# Mutational analysis of a minibinder against a DUF3617 family protein

The target is a DUF3617 family protein from a Thermodesulfobacteriales bacterium.

Target sequence: MNKFPRKWRYKQLFKLSLIVSFAVLASFSTAWAEESLPVVPGLYSVKSTTSSNLSPEPKSVTEEHCIPIDTFTPSMTLPDATCTATNVKKSGNKLRFDITCPGNVERPPMTGKAEVVTTKSTLNIKMEIVNTFEDKVYSVNSLSEGKRIGDCKK

Starting binder: DYKKIFFLLFARQFLQHLLDNPPDSEDVKKFVLRAIKTIARYIADGGYDEEFLELFEKAYEKLQ

All structures and binding outcomes here are computed predictions, not measurements.

1. With tyrosine 2 to phenylalanine, phenylalanine 10 to isoleucine and phenylalanine 31 to tyrosine in place, the binder is predicted to fall far below the starting design, which remains the current lead. Binder Phe10, in the first helix, lies against target Met127, Ile129, Val140 and Ser142, whereas isoleucine reaches only Met127. Position 31, in the second helix, gives up target Pro108, Asn131 and Tyr138 while gaining Lys136, and position 2 loses target Ile69. Thinner nonpolar contact is a plausible cause, though no mutation is isolated.

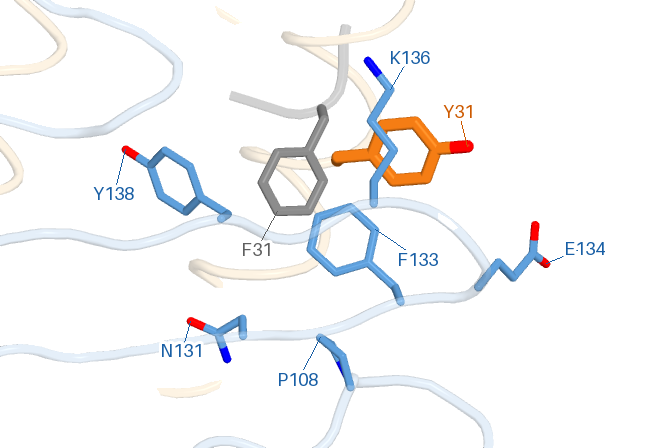
Phenylalanine 31 to tyrosine near target Phe133, Lys136 and Tyr138, with the old side chain gray, the new one orange and target residues blue. The close-ups each come from a single predicted structure, whose polar contacts are dashed; only those that persist from model to model count as bonds in the text.

2. Under proline 23 to leucine, the modelled interface becomes neither appreciably stronger nor weaker, and the mutation is not kept. This binder loop position, previously without a stable contact, now meets target Leu54. Binder Phe10 meanwhile trades target Ile129, Val140 and Ser142 for Ile125, perhaps offsetting the gain.

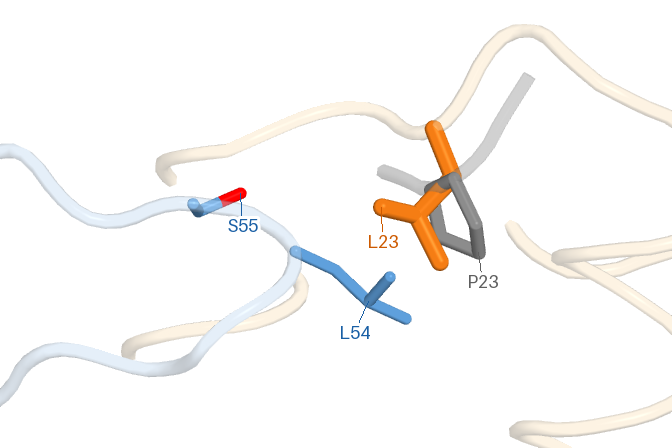
Proline 23 to leucine beside target Leu54 and Ser55.

3. Lysine 4 to phenylalanine, arginine 41 to glutamate and tyrosine 42 to histidine are together predicted to destabilize the complex relative to the current lead. Binder position 4 stays against target Pro79, and His42 gains a hydrogen bond to that proline's backbone. Glu41, however, forfeits the salt bridge with target Glu106 by reversing the charge, a possible source of the loss.

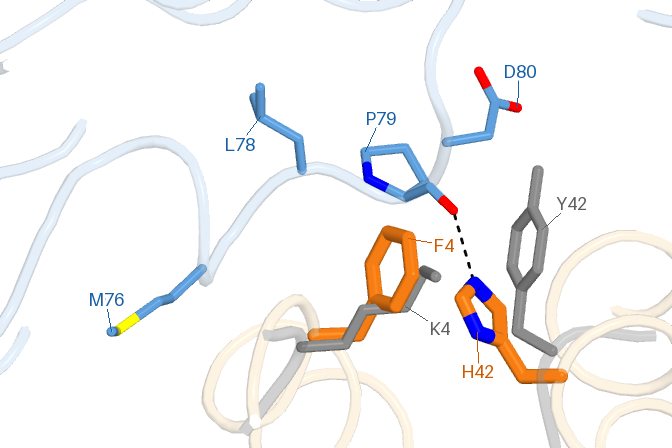
Lysine 4 to phenylalanine and tyrosine 42 to histidine near target Pro79 and Asp80, with the old binder laid onto the new pose.

4. Isoleucine 5 to threonine with phenylalanine 10 to tyrosine yields a binder expected to grip far less firmly than the current lead. No reliable binding mode emerges. In the lead, binder Ile5 rests on target Met76, and Phe10 on the largely nonpolar patch around target Met127. Each mutation introduces a hydroxyl, which may be costly to bury without a partner.

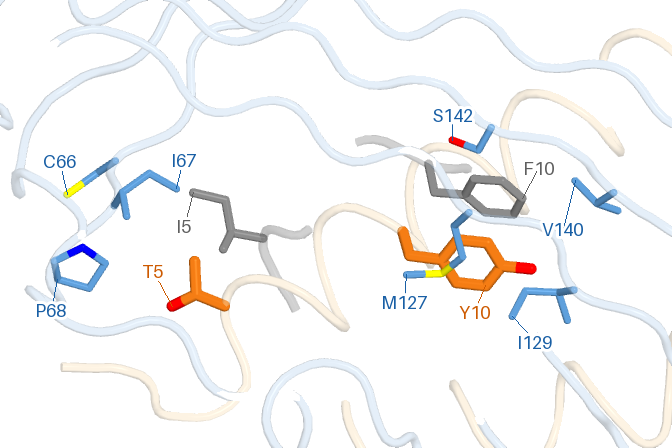
Phenylalanine 10 to tyrosine and isoleucine 5 to threonine, with target Ile67, Pro68, Met127 and Ile129.

5. With lysine 3 to leucine and glutamine 13 to arginine, the binder is predicted to underperform the current lead by a wide margin. Its placement becomes uncertain. Binder Lys3 only grazes the target, but Gln13 hydrogen-bonds to target Ser48, Ser142 and Ser144. A long, charged arginine may not fit against these small residues.

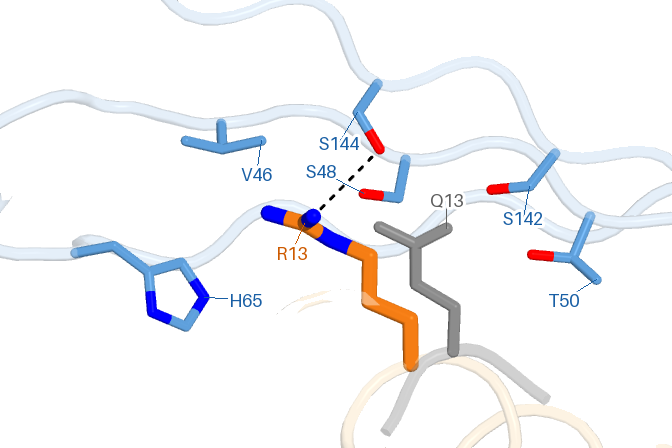
Glutamine 13 to arginine among target Ser48, Ser142 and Ser144.

6. Under tyrosine 42 to lysine, the computed interface becomes weaker than the current lead's. The binder's tyrosine only brushes target Pro79, while the lysine lies against target Asp80 without forming a salt bridge. Binder Phe10 rearranges as it did, harmlessly, in step 2, so the contacts do not readily explain the decline.

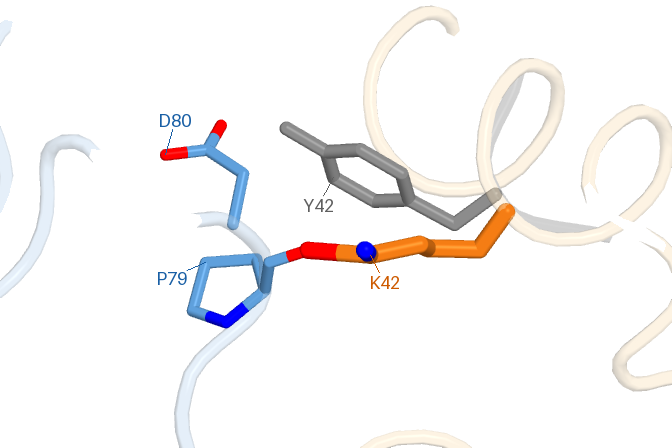
Tyrosine 42 to lysine beside target Pro79 and Asp80.

7. Tyrosine 2 to phenylalanine, leucine 9 to aspartate and glutamine 16 to isoleucine are predicted to destabilize the complex severely. The binder no longer settles in a dependable position. In the current lead, Tyr2 covers target Pro68 and Ile69, Leu9 leans on target His65, and Gln16 skims target Val61. Aspartate removes nonpolar surface and is a poor helix former, but its share of the loss is unknown.

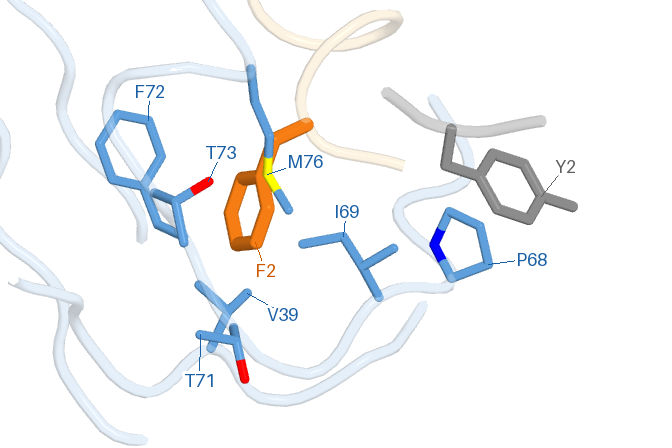
Tyrosine 2 to phenylalanine near target Pro68 and Ile69, with the variant laid onto the earlier pose.

8. Phenylalanine 6 to leucine, arginine 12 to histidine and arginine 34 to tyrosine yield a binder with a far looser predicted grip than the current lead. The arrangement of the complex is unresolved. Binder Phe6 normally fills a hydrophobic pocket that includes target Ile67, Phe72, Met76 and Ile125. Arg12 pairs with target Glu63, and Arg34 lies along target Arg107 and Phe133. Disturbing any of these sites could be responsible.

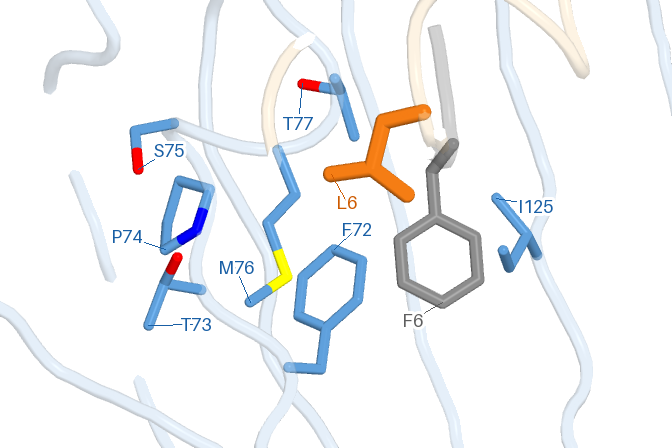
Phenylalanine 6 to leucine near target Phe72, Met76 and Ile125, with the variant laid onto the earlier pose.

9. With lysine 4 to aspartate alone, the binder is predicted to do far worse than the current lead. No trustworthy docking remains. Lys4, just before the binder's first helix, lies against target Pro79. Aspartate lacks its long aliphatic stem and may also be repelled by nearby target Asp80.

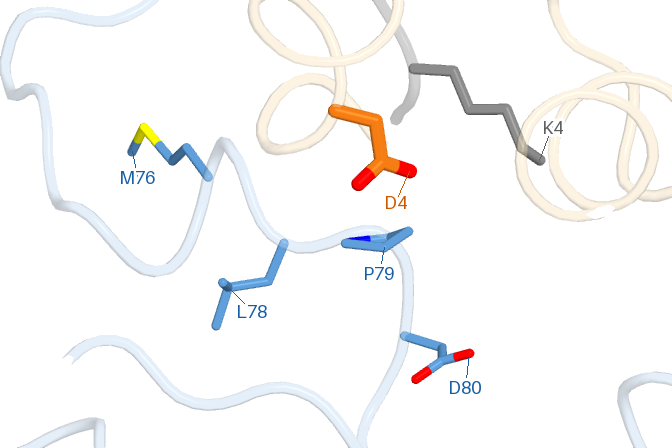
Lysine 4 to aspartate near target Pro79 and Asp80.

10. Under phenylalanine 7 to histidine, the modelled interface becomes much weaker. The binder's position is again poorly defined. In the current lead, Phe7 rests on target Thr77, Leu78 and Pro79, with a backbone hydrogen bond to target Met76. Histidine is also aromatic, so the loss suggests that this site needs the larger, more hydrophobic ring.

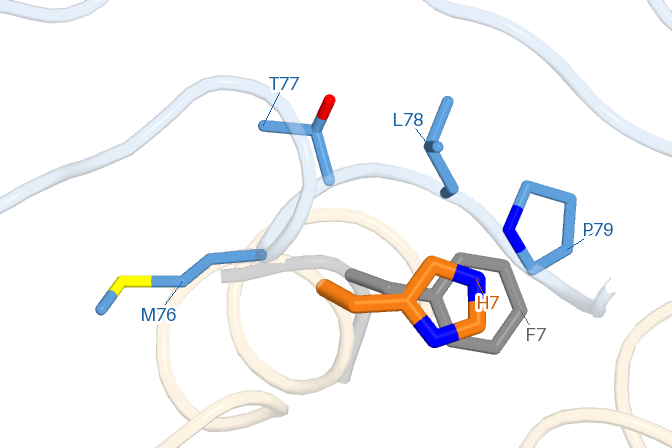
Phenylalanine 7 to histidine beside target Met76, Thr77, Leu78 and Pro79.

11. Lysine 4 to glycine is predicted to destabilize the complex, though less than aspartate does. The binder loses its contact with target Pro79 and the salt bridge from Arg41 to target Glu106, despite a new backbone hydrogen bond from Ile5 to target Met76. Both results suggest that lysine's reach matters and that an acidic side chain adds a further penalty.

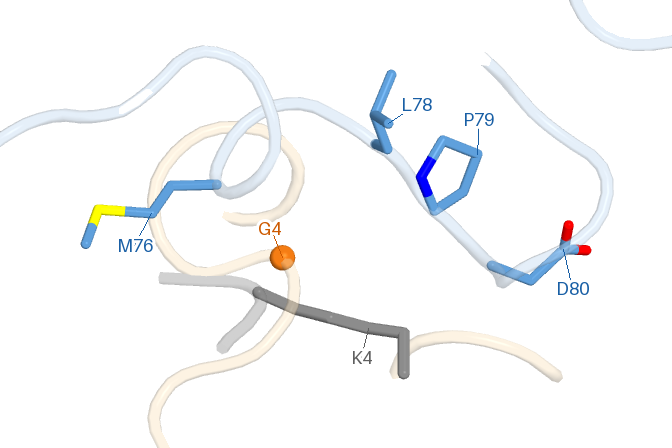
Lysine 4 to glycine near target Met76, Leu78 and Pro79.

12. Phenylalanine 6 to isoleucine yields a binder expected to hold the target far less firmly than the current lead. Isoleucine retains target Phe72, Met76, Thr77 and Ile125, but loses Ile67, Ile69, Leu123 and the backbone hydrogen bond to Met76. In this binding mode, hydrophobicity alone appears insufficient to replace the ring.

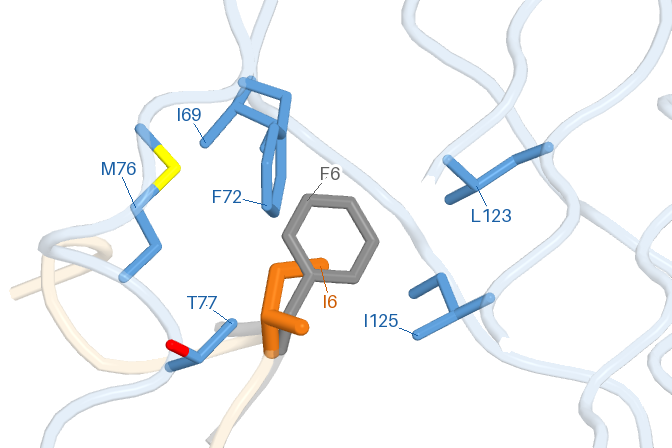
Phenylalanine 6 to isoleucine among target Phe72, Met76 and Ile125, with the old binder laid onto the new pose.

13. With phenylalanine 6 to lysine and valine 28 to aspartate, the binder is predicted to trail the current lead badly. No credible complex is obtained. Both mutations put charge against nonpolar target surface, one at the Phe72 pocket and the other at Leu54, and their effects cannot be separated.

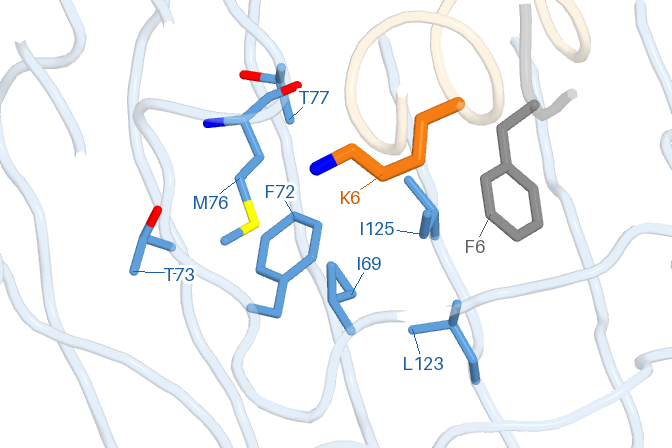
Phenylalanine 6 to lysine near target Ile69, Phe72 and Met76.

14. Under lysine 4 to arginine and phenylalanine 14 to lysine, the computed interface becomes far weaker than the current lead's. The binder's orientation is left in doubt. Arginine preserves the charge beside target Pro79, whereas Lys14 removes a ring lying on target Tyr138 and Val140. The latter is the more drastic chemical change, but it is not tested alone.

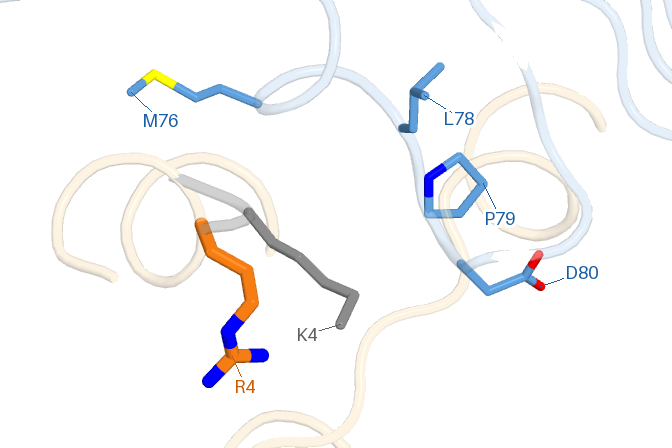
Lysine 4 to arginine near target Pro79 and Asp80, with the variant laid onto the earlier pose.

15. Histidine 17 to leucine is predicted to stabilize the complex, and this variant becomes the current lead. The histidine, late in the binder's first helix, lies along target Thr50, Ser51 and Ser52 and hydrogen-bonds to Ser52. Leucine gives up Ser52 but extends to target Ser55, Pro58 and Lys59. Binder Phe14 also moves from target Tyr138 to Leu54, and Gln16 gains a hydrogen bond to target Glu63. Broader nonpolar contact appears to outweigh the lost bond.

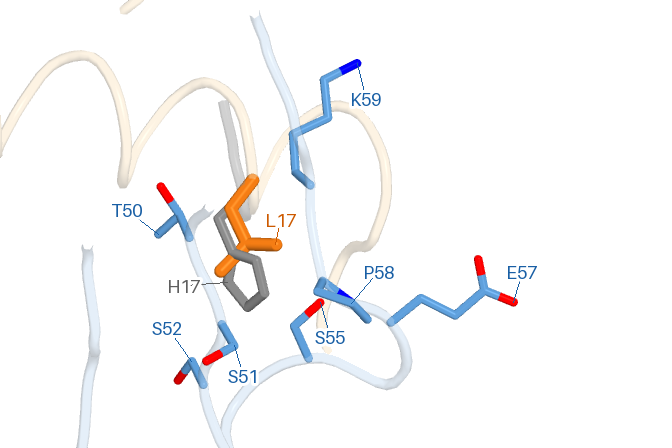
Histidine 17 to leucine among target Thr50, Ser52, Pro58 and Lys59.

16. Glutamine 13 to glycine with valine 28 to lysine yields a binder predicted to grip more firmly than the current lead, and both mutations carry forward. Gly13 abandons the hydrogen bonds to the target's serines and only grazes target Thr50. Lys28 keeps the contact with target Leu54, presumably through its aliphatic stem. Less bulk at position 13 may let the helix sit more comfortably, consistent with step 5, but the contacts show no clear source of the gain.

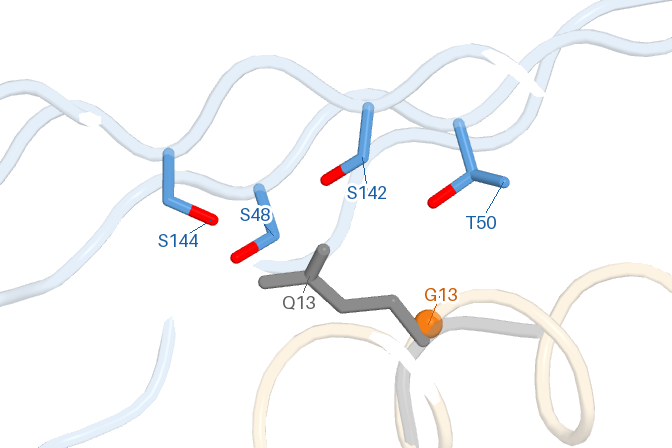
Glutamine 13 to glycine near target Ser48, Thr50, Ser142 and Ser144.

17. With glutamine 16 to proline, leucine 17 to tyrosine and lysine 30 to tyrosine, the binder is predicted to underperform the current lead. Tyr17 adds hydrogen bonds to the target backbone at Ser52 and Ser55. However, Pro16 loses the bond to target Glu63, Tyr30 loses a salt bridge to target Glu134, and Phe10 leaves target Met127. A proline this far into the helix may also distort it.

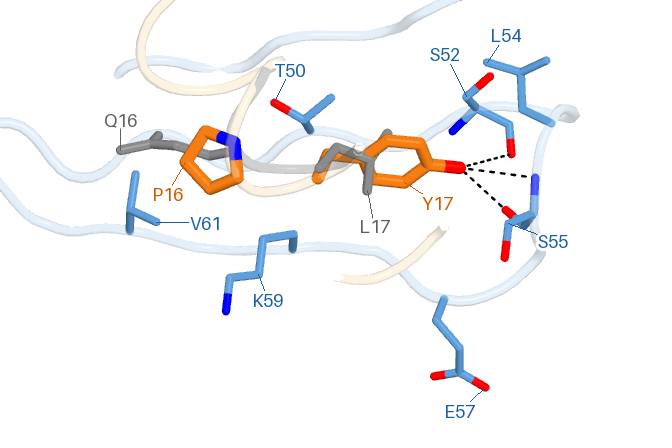
Leucine 17 to tyrosine and glutamine 16 to proline near target Ser52, Ser55, Lys59 and Val61.

18. Under phenylalanine 6 to proline, glutamine 16 to arginine and aspartate 20 to serine, the modelled interface becomes stronger, and all are kept. Arg16 forms a salt bridge with target Glu63, while Ser20 replaces a salt bridge to target Lys59 with a hydrogen bond. Pro6 touches only target Phe72, Met76 and Thr77, and the binder shifts: Lys4 now bonds to the backbone of target Met76, and Tyr2 to target His65. Proline suits the start of a helix, and the shift may explain why losing the ring is tolerated here but not in step 12. No single mutation can be credited.

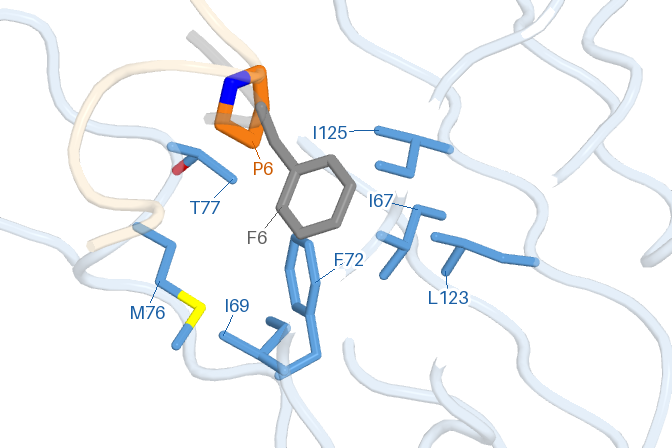
Phenylalanine 6 to proline near target Phe72, Met76 and Thr77.

The best design combines the mutations of steps 15, 16 and 18. It is predicted to bind far better than the starting design, with a confidently modelled interface.

Final binder: DYKKIPFLLFARGFLRLLLSNPPDSEDKKKFVLRAIKTIARYIADGGYDEEFLELFEKAYEKLQ

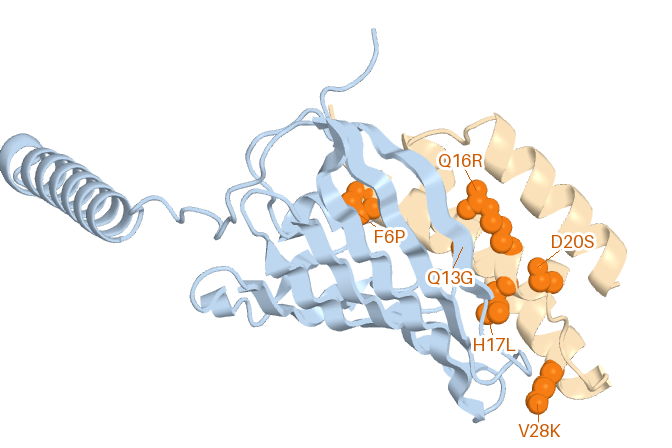
The final complex, with the target pale blue, the binder pale orange and side chains that differ from the start as orange spheres.

For this target, the predictions favor a first helix with a hydrophobic face. Binder Phe7 meets target Pro79, Met110 and Ile129, Phe10 covers target Met127 through Ser142 on the adjoining strands, Phe14 meets target Val140, and Leu17 lies by target Pro58. Position 6 does well with phenylalanine in the original pose, or proline in the shifted one alongside Arg16 and Ser20. Position 13 accepts glycine, at least when paired with Lys28.

Around this core, the favored design keeps Lys4 against target Pro79 and uses Arg16 and Lys30 to pair with target Glu63 and Glu134. In the second helix, Phe31 lies on target Phe133, Arg41 bonds to the backbone of target Glu106, and Tyr42 nestles among target Pro79, Cys101 and Met110. The predictions most clearly disfavor aspartate or glycine at binder position 4, isoleucine at 6, histidine at 7 and lysine at 42. Combined mutations also caution against polar or charged groups at 9, 10 and 14, arginine at 13 and an acidic residue at 41.